# Sequence changes in a minibinder against bacterial IF-3

The target was bacterial translation initiation factor IF-3.

Target sequence: MAKPTVNVNQAIRAREIRVVGANSEQLGIMPLNEALALAESQQLDLVEVSPTAVPPVCRIMDYGKFKYQQSKKLQEAKKKQSHVVVKEVKLRPKTDEHDLQFKIKHVRRFIEEGNKAKVTLVFRGREITHMEFGVRALERVASEIEDIAVIEMKPKMEGRSMFMIVAPKVKK

Starting binder: SNEDEFREFIRKLAEIPGAEDDARVSLKELEMFGPEAGIEDAIWGLERIDSEEARRLLREVKAFKRRVEAQ

This is the structural model for those sequences.
């Protein structure tokens, strides 16, 4: 269903609204028609930014410019995300400690390089009757890298394999 | 960061009885228009809640605003 998620100007229906100015100044609660006149006098739009608030919150701003800036920001985020590679590291349910540490080092390196890691366990034969070993192994890997990574996808079965996806922590 | 610190104030605001709507609006202002907008919205909401908890948080948010403006 493709309907507008933001009401602008004449689409706003509330009788009274709280108005925020272009510089984030709180202009108070006023009738809709007064707010529309105020926005028009500044050659700007009145945008219903919080329709579920009581009263609804509307901001005076250049909506066209705002939409353009948000679209550009989203486009740049998509472009950055498209360069992220998901690297796979495979384990067995009963991987010995030496091999486990080696695998953890690889996962750590992939994360430090800015990539995601898919950590996959493959069950063979009757190993699938002991899925708890797989969960414990993946949880062990997650705990060893929690300083630099977050779990993006929790352990999940896919056929005879169990996998999780970990990603670098978001830098702010 | 100033944004991360302000998100903690929003969490505290949400814990005040009757302020859940105020916290939601402040978060939306932060996310859409930045920390200055979120701060101003939180102050507006807190000034209208008649409780000692809200008055205490209001003083903290105003102090935070002054620290941000001094940067």
């Amino acid at each position: 269903m493709a309907k507008p998620t933001v009401n602008v100007n004449q689409a706003i229906r509330a009788r009274e609204i709280r108005v925020v100015g272009a510089n984030s100044e709180q202009l108070g609660i006023m009738p809709l028609n007064e707010a529309l006149a105020l926005a028009e006098s500044q050659q700007l739009d009145l945008v219903e930014v919080s329709p579920t608030a009581v009263p609804p919150v509307c901001r005076i701003m250049d909506y066209g410019k705002f939409k353009y800036q948000q679209s550009k920001k989203l486009q740049e985020a998509k472009k950055k995300q498209s360069h992220v590679v998901v690297k796979e590291v495979k384990l067995r349910p009963k991987t010995d400690e030496h091999d486990l540490q080696f695998k953890i080092k690889h996962v750590r390196r992939f994360i430090e390089e800015g990539n995601k890691a898919k950590v996959t366990l493959v069950f063979r034969g009757r190993e699938i009757t002991h899925m708890e070993f797989g969960v414990r192994a993946l949880e062990r890997v997650a705990s060893e890298i929690e300083d630099i990574a977050v779990i993006e996808m929790k352990p999940k079965m896919e056929g005879r394999s169990m996998f999780m996806i970990v990603a670098p922590k978001v830098k702010k | 960061s100033n944004e991360d610190e302000f998100r903690e104030f929003i969490r505290k605001l949400a814990e005040i009885p009757g302020a859940e709507d105020d916290a939601r609006v402040s978060l939306k202002e932060l996310e859409m228009f930045g920390p200055e907008a979120g701060i101003e919205d939180a102050i507006w909401g807190l000034e209208r809640i008649d409780s000692e908890e809200a008055r205490r948080l209001l003083r903290e948010v105003k102090a935070f605003k002054r620290r941000v403006e001094a940067q």

All structures and binding outcomes described here were predicted by computer rather than measured.

1. The first step made two swaps in the binder, K28I+A37E. K28 lay against target V49 and hydrogen-bonded to its backbone, while A37 grazed target S24 and R59. The pair was computed to be highly unfavorable, so the starting design remained the template, meaning the best design so far. No reliable binding arrangement emerged. Isoleucine's side chain cannot make lysine's hydrogen bond, but either swap could have been responsible.

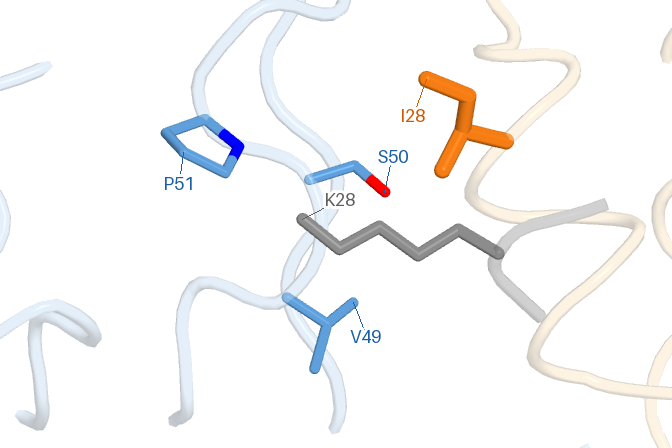
K28I is overlaid on the template's pose, with the old side chain gray, the new one orange, and target V49, S50 and P51 blue. Here and below, any dashes link polar atoms that lie close in one sampled model; the text counts only contacts that most of the models share.

2. V25S+E29A changed two residues on binder helix 2: V25 rested on target S50, and E29 formed a salt bridge with target R59. This variant was expected to be a much weaker binder, and its position on the target was uncertain. Losing the valine's packing, the charge pair or both may have been the cause.

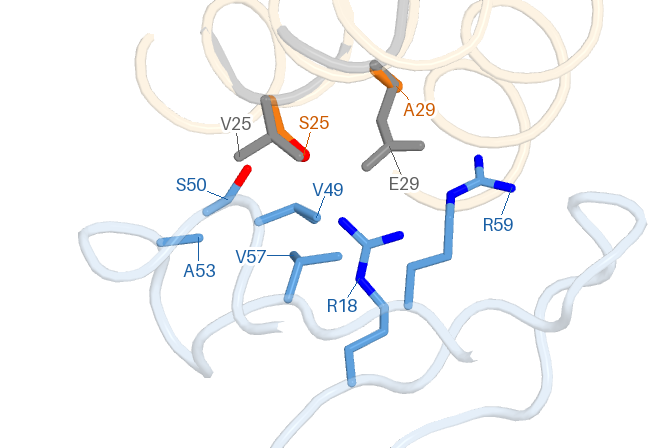
V25S+E29A is superimposed on the template's pose near target S50, A53 and R59.

3. D4E lengthened an acidic side chain on binder helix 1 that had no consistent contact with the target. Predicted binding was essentially unchanged, and the template kept D4. Glutamate found no lasting partner either, which probably explained the indifference.

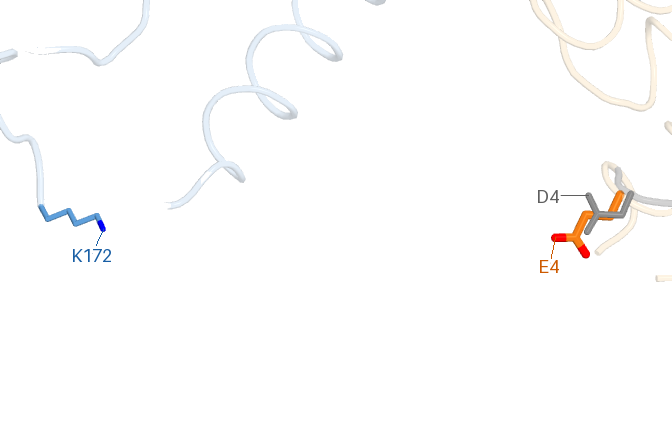
D4E is shown with target K172.

4. M32V put valine in place of a helix 2 methionine that nestled against target V49 and F66. The swap was computed to be very unfavorable, leaving no trustworthy model of the complex. Short, branched valine probably could not follow methionine's path into this hydrophobic patch.

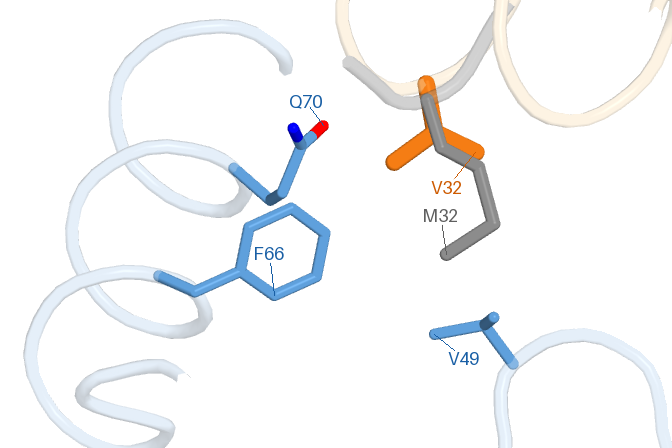
M32V is overlaid on the template's pose beside target V49, F66 and Q70.

5. K28Y replaced the lysine that touched target V49 and bonded to its backbone. A far weaker binder was expected, and no convincing fit was found. A rigid aromatic ring seemed a poor substitute for a flexible chain that could bring its amine to the target's backbone.

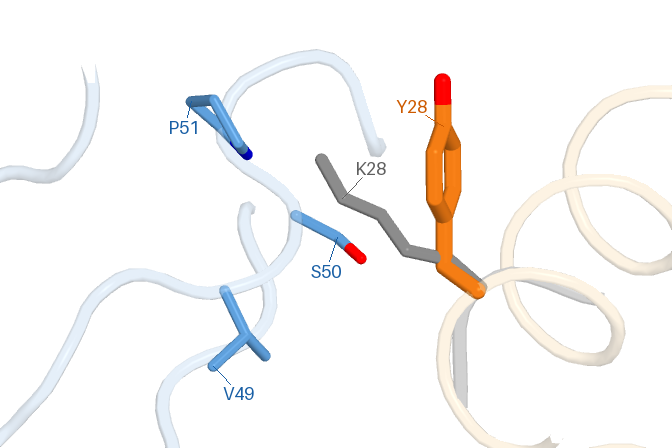
K28Y is placed on the template's pose next to target V49, S50 and P51.

6. E29L+M32S exchanged the glutamate paired with target R59 and the methionine lying on target V49 and F66. Together they were computed to be strongly unfavorable, and the binder could not be placed with confidence. Small, polar serine would cover a hydrophobic patch poorly, though this step did not separate the two swaps.

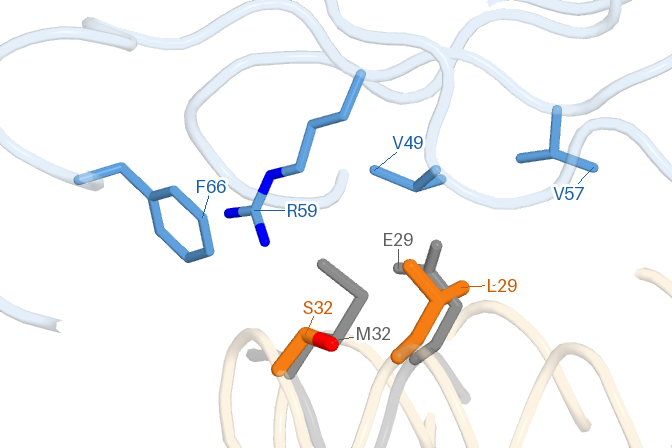
E29L+M32S appears with target V49, V57, R59 and F66.

7. M32I substituted a hydrophobic residue of similar size for the methionine contacting target V49 and F66. The result was expected to be a much weaker binder, with no dependable bound structure. Taken with M32V, this suggested that hydrophobicity was not enough, and that the site preferred a long, flexible side chain without a branch near the backbone.

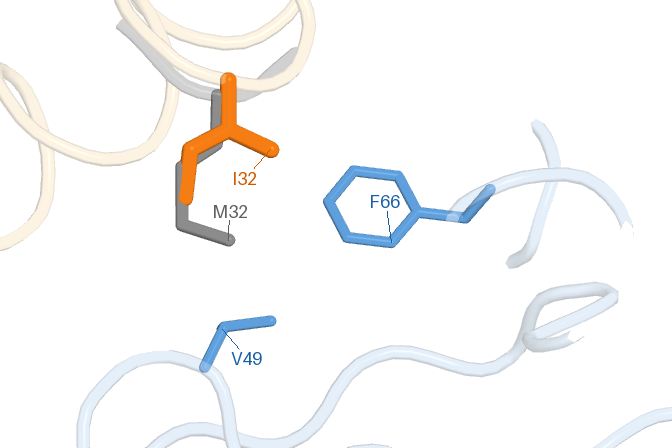
M32I is shown beside target V49 and F66.

8. G45H added a side chain on binder helix 3, where glycine had made no stable target contact. It was computed to be favorable and became part of the template. H45 hydrogen-bonded to target R18, already a partner of binder D41 and W44, while binder V25 lost its packing against target S50. Engaging the arginine more fully probably outweighed that loss, and replacing glycine may also have steadied the helix.

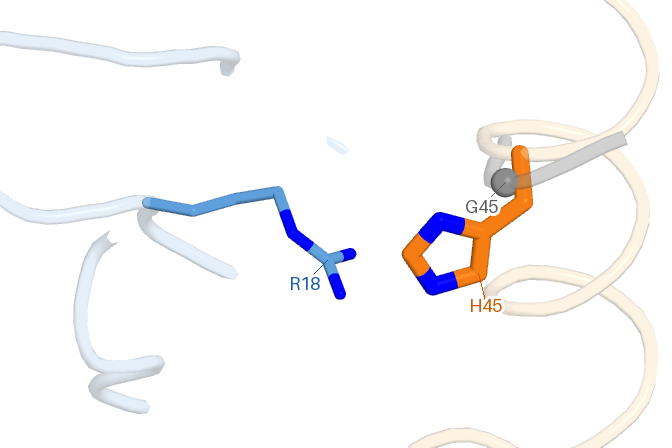
G45H is shown with target R18.

9. A37D introduced a negative charge on helix 3, where alanine only brushed target S24 and R59. Compared with the new template, it was expected to be a far weaker binder. No clear complex emerged to show why. One possibility was charge crowding, since binder E29 already paired with target R59 and binder E40 sat a helical turn from the new aspartate.

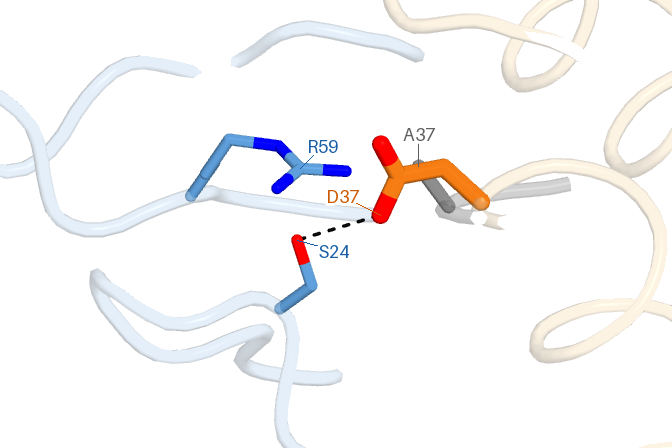
A37D appears alongside target S24 and R59.

10. M32V+F33Q altered neighbors on helix 2. In this template M32 only skimmed target F66, whereas F33 was seated against target V49, R59, M61 and F66. The combination was computed to be highly unfavorable and gave no credible placement. Polar glutamine likely suited that largely hydrophobic surface poorly, but M32V alone had been damaging earlier, so the cost of F33Q remained unknown.

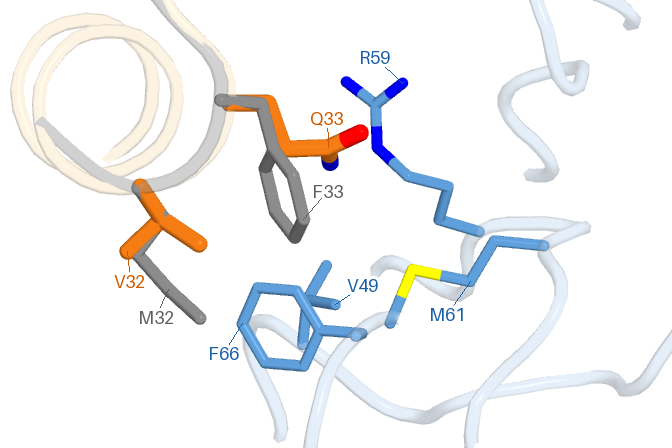
M32V+F33Q is overlaid on the template's pose with target V49, R59, M61 and F66.

11. E29L+E40N removed two binder acids: E29, salt-bridged to target R59, and E40, in faint contact with target S24 and Q26. The variant was expected to be a stronger binder, and both swaps were carried forward. L29 lightly touched target V20, V49 and V57, N40 hydrogen-bonded to the backbone of target S24, and binder M32 settled back onto target V49. These contacts apparently more than repaid the lost salt bridge, although neither swap could be credited alone. The result also pointed to M32S as the likelier problem in step 6.

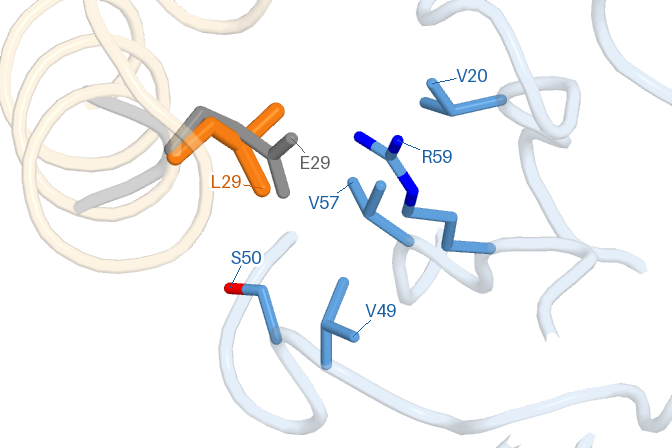
E29L is shown among target V20, V49, V57 and R59.

12. V25A trimmed the helix 2 valine, which by then leaned on target A53. This was computed to be very unfavorable, and the bound arrangement became uncertain. Like the serine variant in step 2, it hinted that valine's nonpolar bulk helped seat the helix.

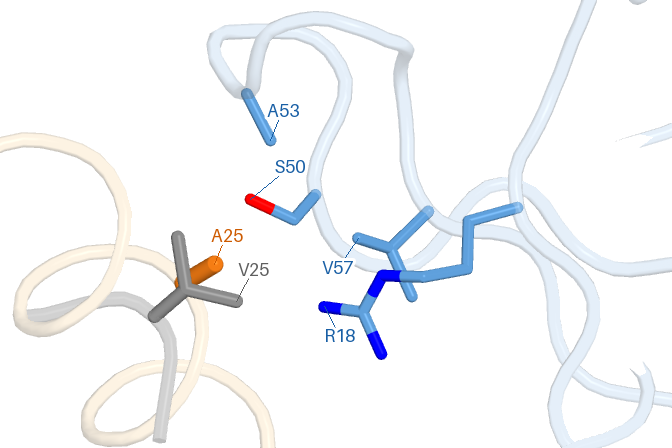
V25A appears with target R18, S50, A53 and V57.

13. N40S shortened the side chain that bonded to the backbone of target S24. The swap was computed to be roughly neutral, so N40 stayed. Serine kept that bond and added one to target Q26, while binder L29 moved more snugly against target V49. The preserved backbone bond may have explained the tolerance, but the extra contacts brought no clear benefit.

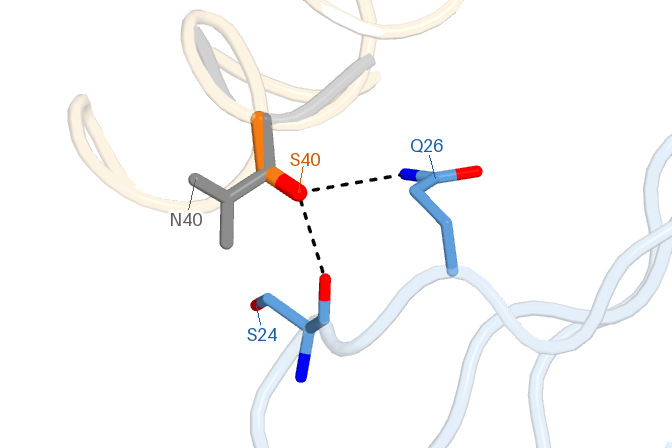
N40S is shown next to target S24 and Q26.

14. A37D was applied to the template carrying L29 and N40, in which the alanine still made only glancing contact with target S24 and R59. A stronger binder was expected, and the variant became the template. D37 pressed against target S24, hydrogen-bonded to it and formed a salt bridge with target R59. Only E29L+E40N distinguished this variant from the one in step 9. Removing those acids had plausibly freed the arginine and eased repulsion around the aspartate.

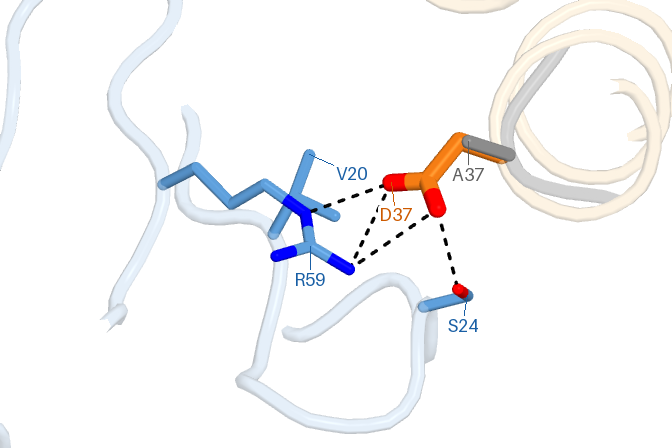
A37D is shown with target V20, S24 and R59.

15. K28A cut back the lysine that hydrogen-bonded to the backbone of target V49. The change was computed to be unfavorable and was not kept. Alanine made no persistent target contact. As with the isoleucine and tyrosine variants, losing lysine's long reach to the backbone was a likely cost.

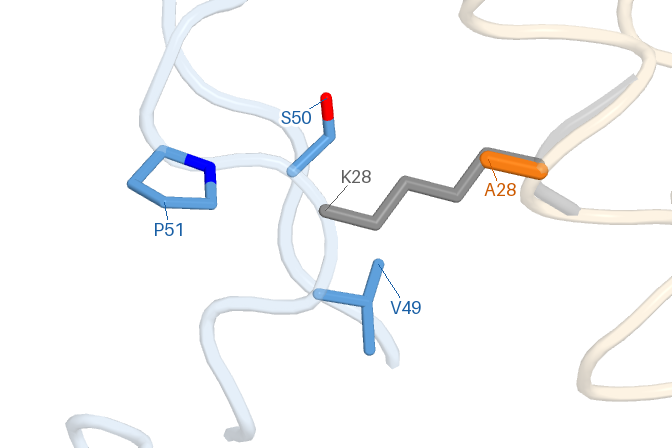
K28A appears near target V49, S50 and P51.

16. N40A removed the amide that bonded to the backbone of target S24. This design was expected to be a weaker binder, leaving the template unchanged. A40 merely grazed target S24 and Q26. Since serine had been tolerated, the loss probably reflected missing hydrogen bonding more than smaller size.

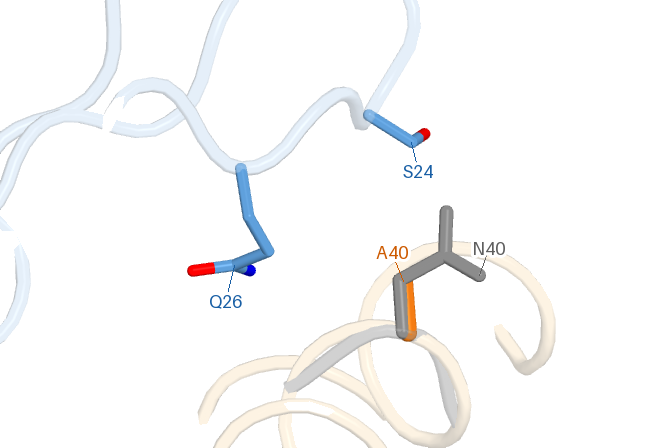
N40A is shown beside target S24 and Q26.

The best design overall came from step 14 and carried E29L+A37D+E40N+G45H. It was expected to be a much stronger binder than the start, and its interface was predicted with confidence.

Final binder: SNEDEFREFIRKLAEIPGAEDDARVSLKLLEMFGPEDGINDAIWHLERIDSEEARRLLREVKAFKRRVEAQ

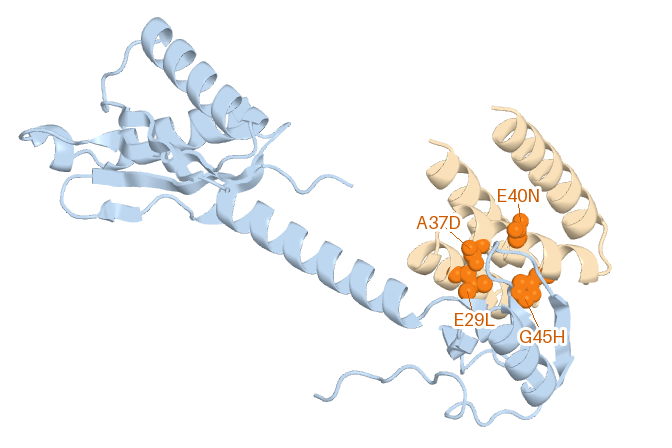
The whole final complex shows the target in pale blue and the binder in pale orange, with side chains that differ from the start as orange spheres.

On binder helix 2, the predictions favored a mostly nonpolar face around target V49. That meant phenylalanine at 33 covering target V49, R59, M61 and F66, flexible methionine at 32, and lysine at 28 reaching the target's backbone. Valine was preferred to smaller residues at 25, although it was not among the main final contacts. On helix 3, they favored aspartate at 37 for target S24 and R59, a compact hydrogen-bonding residue such as asparagine or serine at 40, and histidine at 45 for target R18. Binder E36 lay against target S24, D41 paired with target R18, and W44 covered target R18, Q26 and I29, but none of these binder positions was varied.

The predictions argued against shrinking binder V25, replacing K28, or putting valine or isoleucine at 32. They also discouraged adding an acid at 37 while E29 and E40 remained: aspartate there was favored only once those positions held uncharged leucine and asparagine.